Designing a minibinder against the ferric uptake regulation protein

The target is the ferric uptake regulation protein, a bacterial regulator of the genes that manage iron. The binder is a helical miniprotein of 65 residues.

Target sequence: MCNDDPGEGAVSEPVNIEEVLERFHERLSEEGLKSTRQRDIIVETFFRLNKHISVEELLDAVREKASHIGYATVYRTLKLLVEYSFAHPRQFGDGQTRYDPMAEEDDEHDHLICVTCRRVVEFDDPVVQARIEQIARELGPFELSRRRLELYARCTADPCPYRDAAGG

Starting binder sequence: SPTEAFMDFLFEQAEKFIENGEFTEKGEAKLYLALAEDEEMRPYLKDDEYRPLFYDFVQDLMEDR

This is the structural model for those sequences.
Amino acid sequence: MCNDDPGEGAVSEPVNIEEVLERFHERLSEEGLKSTRQRDIIVETFFRLNKHISVEELLDAVREKASHIGYATVYRTLKLLVEYSFAHPRQFGDGQTRYDPMAEEDDEHDHLICVTCRRVVEFDDPVVQARIEQIARELGPFELSRRRLELYARCTADPCPYRDAAGG
Amino acid sequence: SPTEAFMDFLFEQAEKFIENGEFTEKGEAKLYLALAEDEEMRPYLKDDEYRPLFYDFVQDLMEDR
């Protein structure tokens, strides 16, 4: 037993905005795109807020610190984040898109997400990996290229110890 | 929202032109033409609020290329 209990402090809370920015910059460079100061501010704000947010809401938050950042820049930044798998878009009926941050761009880790408190727990289980690879082989002569596994759950503790929305 | 619909259209058209190898220094003209040809988007070009947004989109797009 090499590790005792790394998951509580190292997995969900210390998702490092600096590491996310670095991975995003690497992906931009791979696509032949340059980083900008305005985009970095937007990305940092997006991950720091860490909530379900629209373009307009993110623009308002960013403008508290950088009043000249425009709608187009925020919009394009969110679209790039989605394209590179740093954000997940979700629509409410017709016409308003909201975005959830995804701190991990590549598929090295699977994610468990509490729908109540929004805690994200990363995991990497070799038995799950082996079974997924077996499924690809059983369904045909397929070579698994990548996967994305997200589990959505509720805390079994009642009340949820991480639920902050008690105000109101 | 009308603003999001306008931006979605621009983004989708720009991606289409880039994938086809058609987005060059003339990409602004191609995007402008796409807006002018679309019945729902054409009125946005006459709106003082959206016309600058179009040019800001193009400038932002060109800046990172």

The site centers on a target helix bearing Y71, A72, T73, Y75, R76 and K79, with G70 just before it. Nearby lie a loop carrying L33, K34 and T36, another helix carrying R39, and strand residues G95 and T97. The starting binder meets this surface mainly with helices 1 and 4. All structures and binding effects described here come from computation rather than measurement. Each design makes one mutation in the working design, the best binder so far, and is compared with it.

1. D8L probably leaves the binder holding the target about as tightly as before. In binder helix 1, D8 hydrogen-bonds to target Y75 and forms a salt bridge with target K79. Leucine keeps only a backbone hydrogen bond to Y75. The salt bridge therefore seems to contribute little, as is common for ion pairs exposed to water. The working design keeps D8.

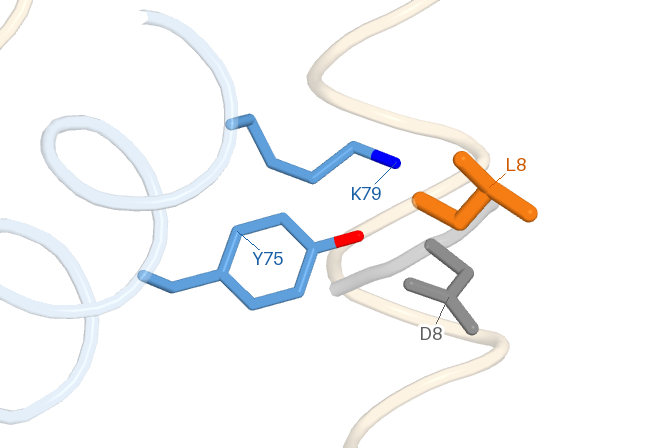
Binder mutation D8L beside target Y75 and K79, with the old side chain in gray, the new one in orange and target residues in blue. Only one of the repeated predictions is pictured each time, with dashes for its possible hydrogen bonds; the text follows the consensus of the predictions, so the two can differ.

2. With R65W, the binder likely ranks below the working design. The terminal arginine only grazes target K34, and tryptophan does no more than brush target L33 and R76. Binder D56 and D64 gain contacts, but F57 and D60 stop packing against R76, and D64 loses its backbone hydrogen bond to K34. The bulky ring may unsettle helix 4 without finding a seat of its own. R65 stays.

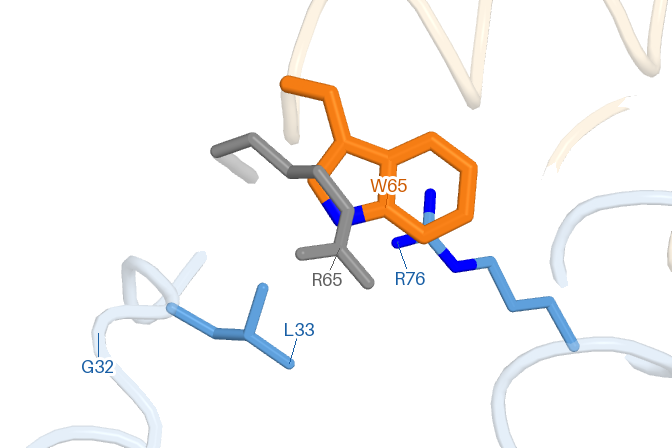
R65W with target G32, L33 and R76.

3. L53I is predicted to make the binder less sticky toward the target. L53, in helix 4, rests against target Y71 and A72, whereas isoleucine scarcely reaches them. Farther along the helix, binder L61 stops packing on target R76, and D60 loses its backbone hydrogen bond to that residue. In this sequence, moving the side-chain branch closer to the backbone appears to change how the helix sits. The mutation is set aside.

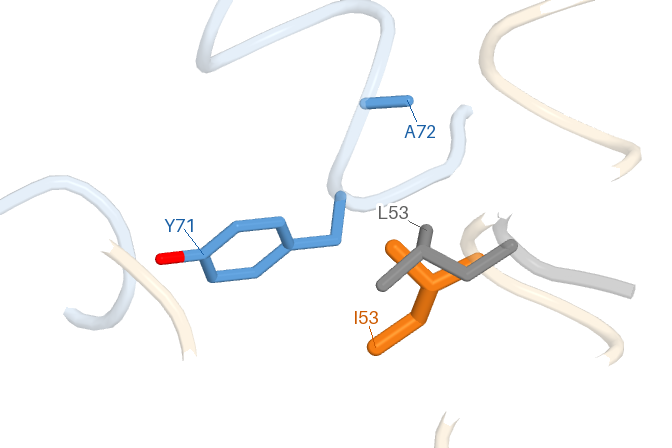
L53I with target Y71 and A72.

4. Following D60T, the modelled complex shows impaired binding. D60, in helix 4, lies against target T73 and R76, hydrogen-bonding to each and pairing its charge with the arginine. Threonine preserves the packing and the bond to T73, but loses the salt bridge and backbone hydrogen bond with R76. Binder F11 now touches R76 while F57 leaves it. A small, neutral side chain seems a poor substitute for the carboxylate, and D60 is retained.

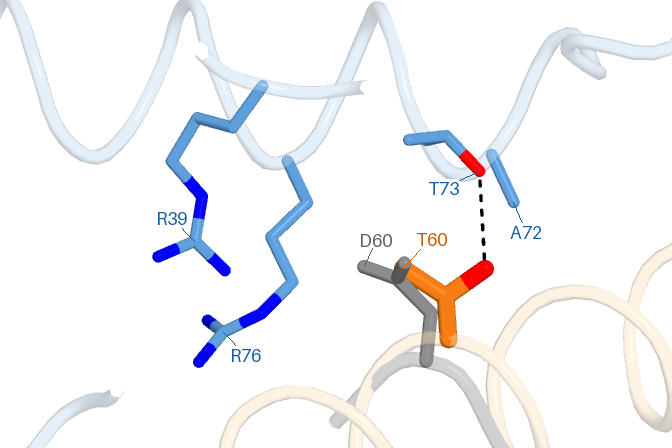
D60T with target R39, A72, T73 and R76.

5. Variant F57W is classed as affinity-lowering by prediction. F57, in helix 4, packs against target R76. Tryptophan keeps that contact and also reaches target A72, but binder D60 and L61 no longer pack on R76, and D60 loses its backbone hydrogen bond there. Although D64 gains packing on the arginine, the larger ring probably costs its neighbors more than it adds. F57 remains.

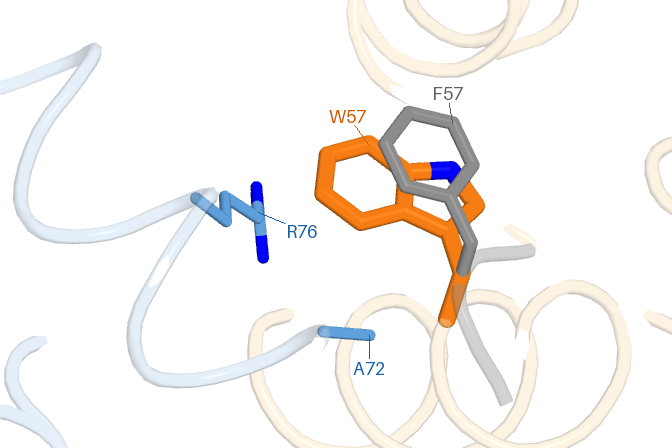
F57W with target A72 and R76.

6. F11E merits a look because it is computed to impair binding. F11, in helix 1, lies against target Y75 and K79. Glutamate trades this packing for a salt bridge with target R76, and binder D64 loses its backbone hydrogen bond to target K34. Even among basic target residues, nonpolar contact with the tyrosine ring and lysine chain appears more valuable here than a new ion pair. The mutation is not kept.

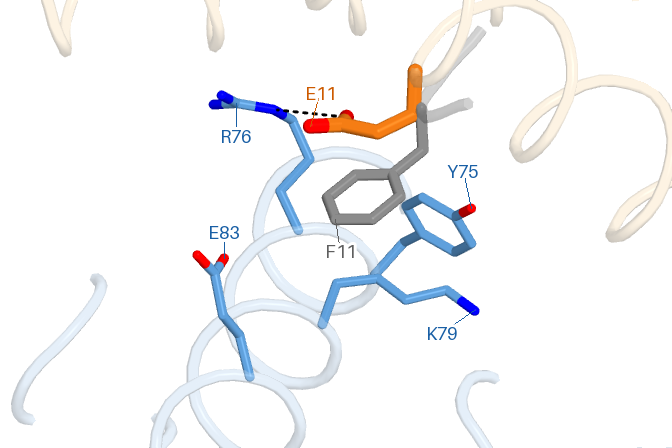
F11E with target Y75, R76, K79 and E83.

7. D64S probably leaves the strength of binding about where it was. D64, near the end of helix 4, forms salt bridges with target R39 and R76 and a backbone hydrogen bond with target K34. Serine keeps the backbone bond and hydrogen-bonds to R76. Meanwhile, binder D60 picks up a salt bridge with R39 and gives up its bond to target T73. This rearrangement may compensate for the missing charge. The working design keeps D64.

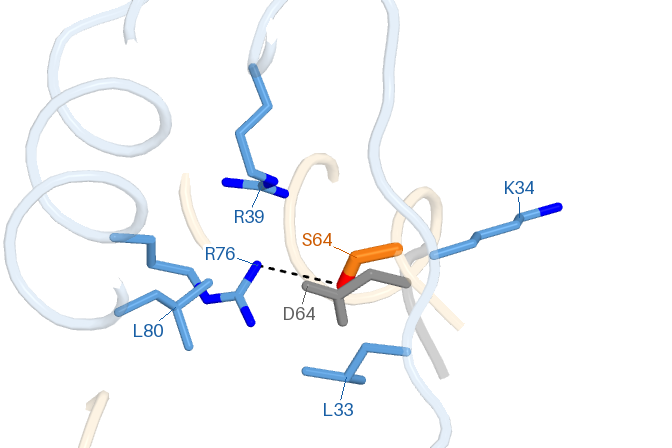
D64S with target L33, K34, R39, R76 and L80.

8. With L61F, the binder is expected to fall below the working design. L61, in helix 4, packs on target R76, but phenylalanine makes no lasting target contact. Binder F57 and D60 also lose their packing on R76, while E4 and F11 gain contacts on the helix 1 side. The ring may be too bulky to let helix 4 settle around the arginine. L61 is retained.

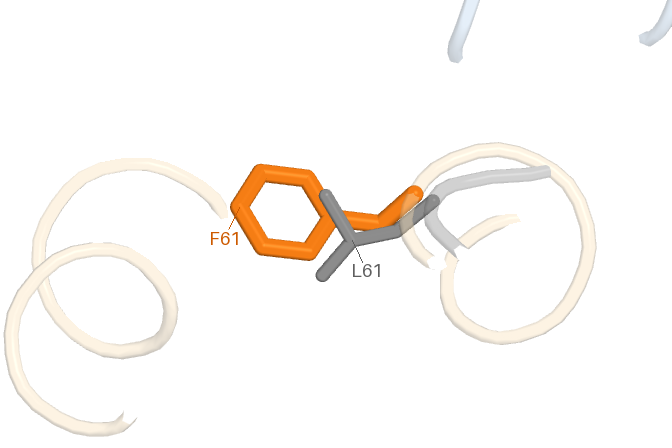
L61F, with the old binder laid onto the new pose and no target residue close enough to be drawn.

9. In the model, F57L renders the binder less sticky. Where phenylalanine packs against target R76, leucine only skims R76 and A72. Binder D60 also loses its hold on target T73 and its backbone hydrogen bond to R76. Together with F57W, this suggests that hydrophobicity alone is insufficient and that the size and flat shape of the phenyl ring matter. F57 stays.

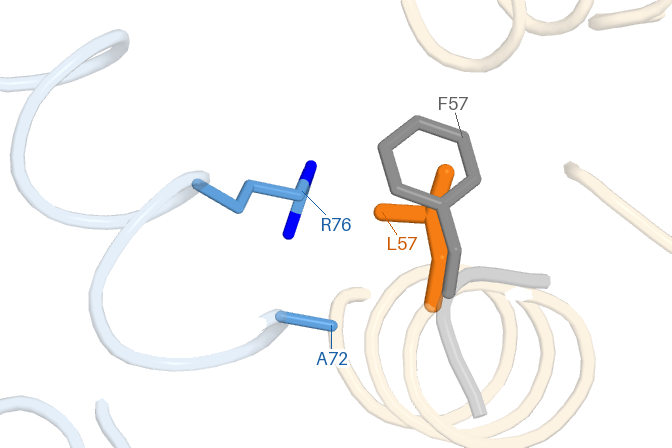
F57L with target A72 and R76.

10. Following F57R, predicted binding is severely impaired. No reliable pose emerges, so the new contacts cannot be described. A plausible cause is that a ring lying against target R76 has been replaced by a positive charge that would repel it. The working design again keeps F57.

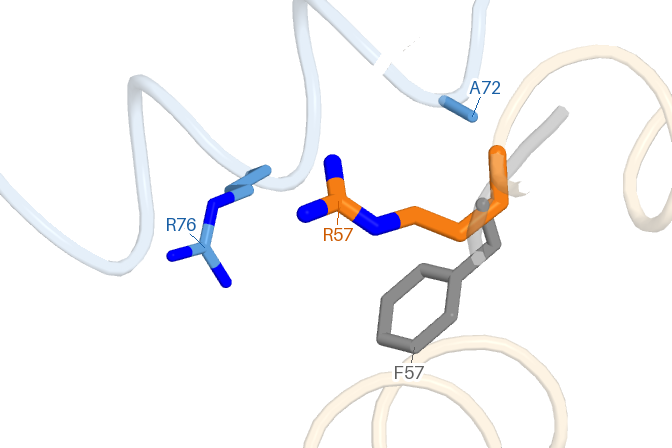
F57R with target A72 and R76.

11. Variant D60W is predicted to be strongly affinity-lowering. Tryptophan packs on target A72 but reproduces none of the aspartate's interactions with target T73 and R76. Despite some new packing by helix 1, the losses spread: binder F57 leaves R76, F11 leaves target K79, and E4 loses its bond to the backbone of target T97. Threonine already lacks the charge, so added bulk and the loss of T73 may explain this larger drop. D60 stays.

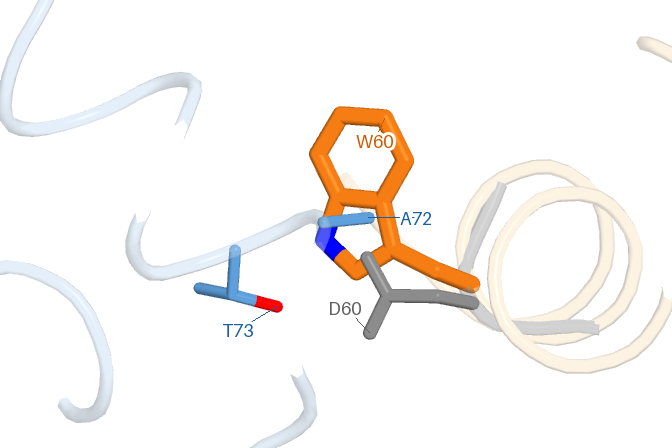
D60W with target A72 and T73, with the old binder laid onto the new pose.

12. D64N deserves attention because it is expected to weaken binding. Asparagine turns to target T36, giving up the aspartate's salt bridges with target R39 and R76 and its backbone bond with target K34. Binder D56 gains bonds to the backbone of target Y71 and A72. Lost charge is unlikely to be the whole explanation, since serine is tolerated. Serine, however, keeps the K34 bond and a link to R76, and asparagine keeps neither. D64 is retained.

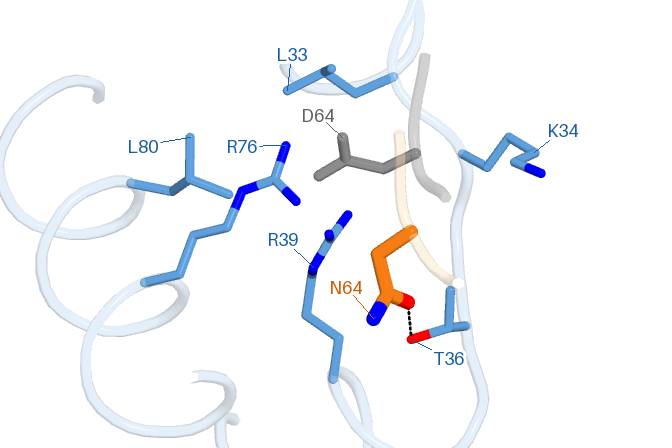
D64N with target L33, K34, T36, R39, R76 and L80.

13. S1T probably leaves the binder gripping the target just as tightly. The first binder residue makes a backbone-to-backbone hydrogen bond with target G95, which survives the change of side chain. Threonine adds packing against target Q96, apparently too peripheral to matter. S1 remains.

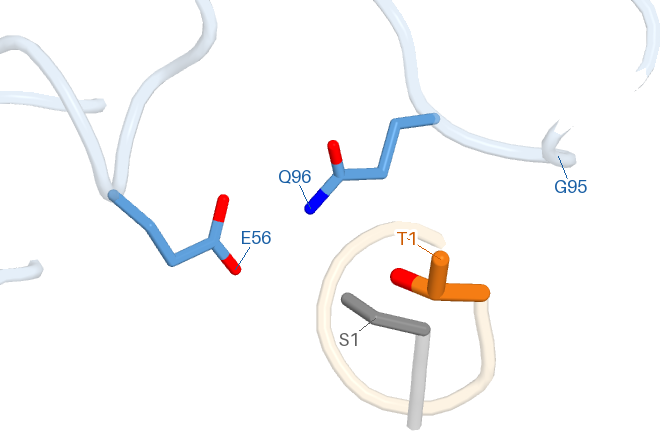
S1T with target E56, G95 and Q96.

14. With F11M, the binder likely ranks above the working design. Methionine preserves the phenylalanine's packing on target Y75 and K79 and extends it to target R76. Binder E4 also comes to rest against Y75. A flexible, nonpolar chain may follow this surface better than a rigid ring, while supplying the packing that glutamate lacks. F11M is carried forward into the working design.

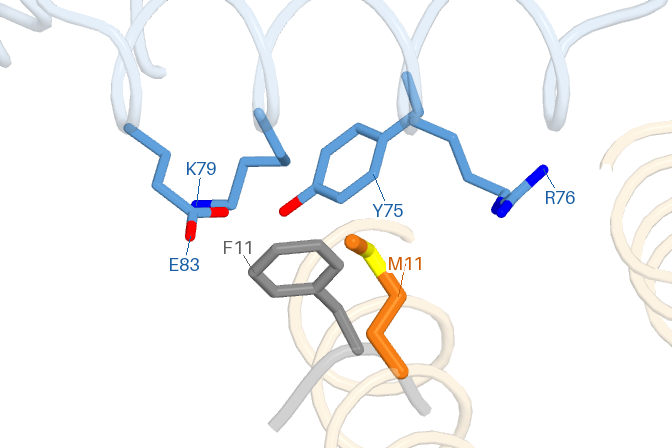
F11M with target Y75, R76, K79 and E83.

15. E4Q is computed to make the binder less sticky. E4, early in helix 1, packs on target Y75 and hydrogen-bonds to target T97, including its backbone. Glutamine keeps a bond to T97 but loses the backbone bond and the packing. Although binder D8 gains a backbone bond to Y75, M11 loses its packing on target Y75, R76 and K79. The glutamate may thus help position the whole helix. E4 stays.

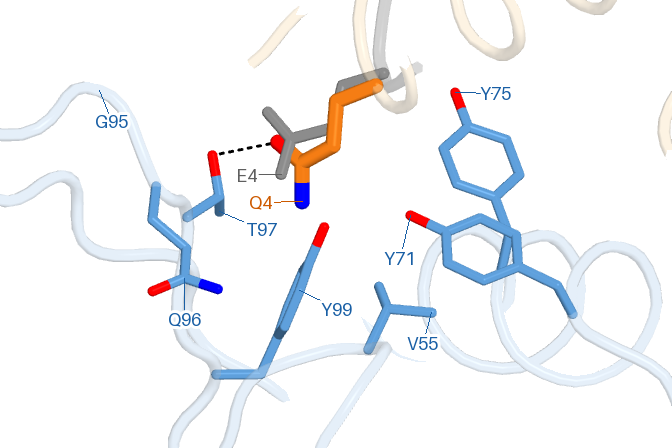
E4Q with target Y71, Y75, G95, Q96 and T97 among the residues drawn.

16. Following L61A, the complex shows essentially unchanged predicted binding. Alanine hardly reaches target R76, against which leucine packs, and binder D64 gains a contact with target L33. The leucine's own contact therefore seems dispensable, which supports the idea that the trouble with L61F is its bulk. The working design keeps L61.

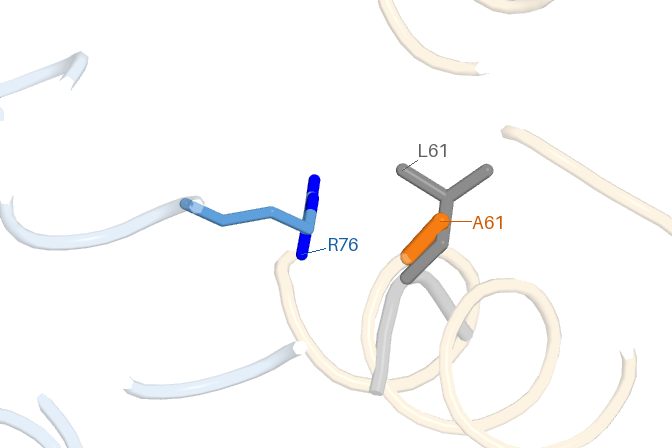
L61A with target R76.

17. Variant A36L is classed as affinity-preserving by prediction. Binder position 36 lies in helix 2, and neither alanine nor leucine makes a steady contact with the target. Extra hydrophobic surface away from the interface presumably has little to offer. A36 is retained.

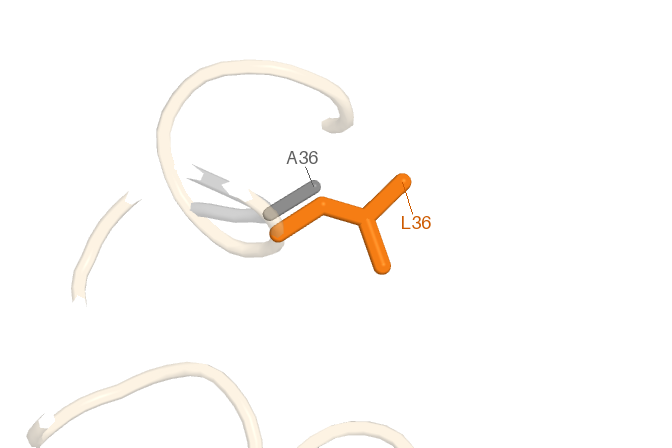
A36L, with no target residue close enough to be drawn.

18. L53I, now made alongside M11, merits a look because it is predicted to improve binding. Isoleucine packs on target Y71 but gives up the leucine's packing on A72. Binder D56 settles against target G70 and hydrogen-bonds to the backbone of target Y71 and T73. These gains seem to outweigh the loss of the salt bridge from binder D8 to target K79 and the bond from binder D60 to T73. The same mutation ranks worse in design 3, where position 11 is phenylalanine, so its effect appears to depend on that residue, although the contacts do not show how. L53I is carried forward.

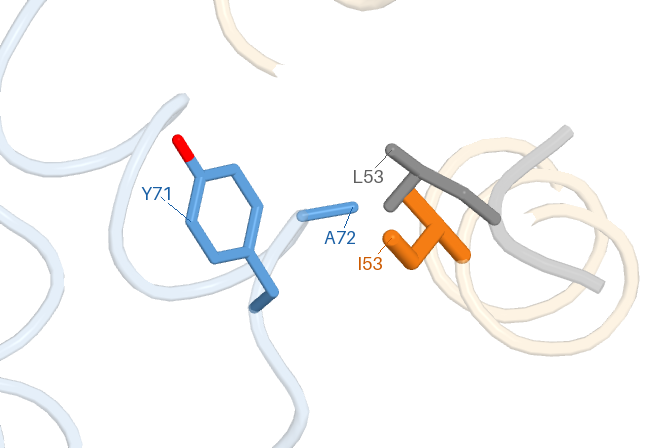
L53I in the binder carrying M11, with target Y71 and A72.

The best design overall combines F11M and L53I. Its predicted binding is far better than that of the starting binder, and its interface is modelled with confidence.

Final binder sequence: SPTEAFMDFLMEQAEKFIENGEFTEKGEAKLYLALAEDEEMRPYLKDDEYRPIFYDFVQDLMEDR

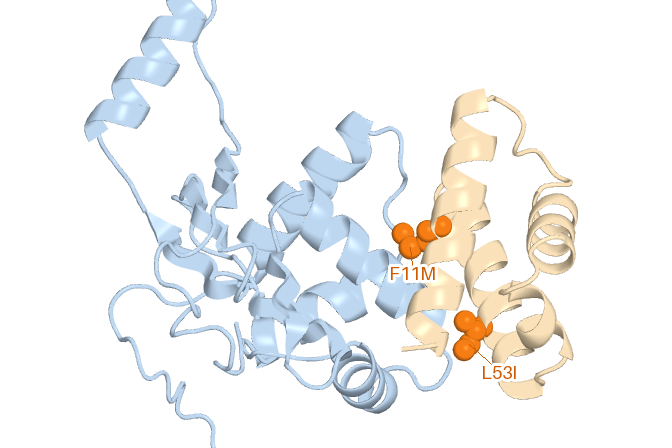
The whole final complex, with the target in pale blue, the binder in pale orange and the side chains changed by F11M and L53I as orange spheres.

The predictions favor a binder that covers the target helix from Y71 to K79 with closely fitted side chains. In binder helix 1, T3 and M7 pack on target Y71, while E4, M7, D8 and M11 gather around target Y75. Position 11 does best with flexible, nonpolar methionine. Position 4 prefers glutamate to glutamine, although its bonds to target T97 are absent from the final model.

In binder helix 4, the predictions favor phenylalanine at 57 and aspartate at 60, both engaging target R76. Isoleucine at 53 is preferred when paired with M11, and in that combination D56 hydrogen-bonds to the target backbone from Y71 to T73. Position 64 accepts aspartate or serine, which keep contact with target K34 and R76. Binder positions 1, 8 and 36 tolerate the changes tried, and position 61 can shrink to alanine.

The changes the predictions disfavor are larger aromatic side chains at binder positions 57, 60, 61 and 65, leucine or especially arginine at 57, threonine at 60, asparagine at 64, and glutamate in place of the nonpolar packing at 11.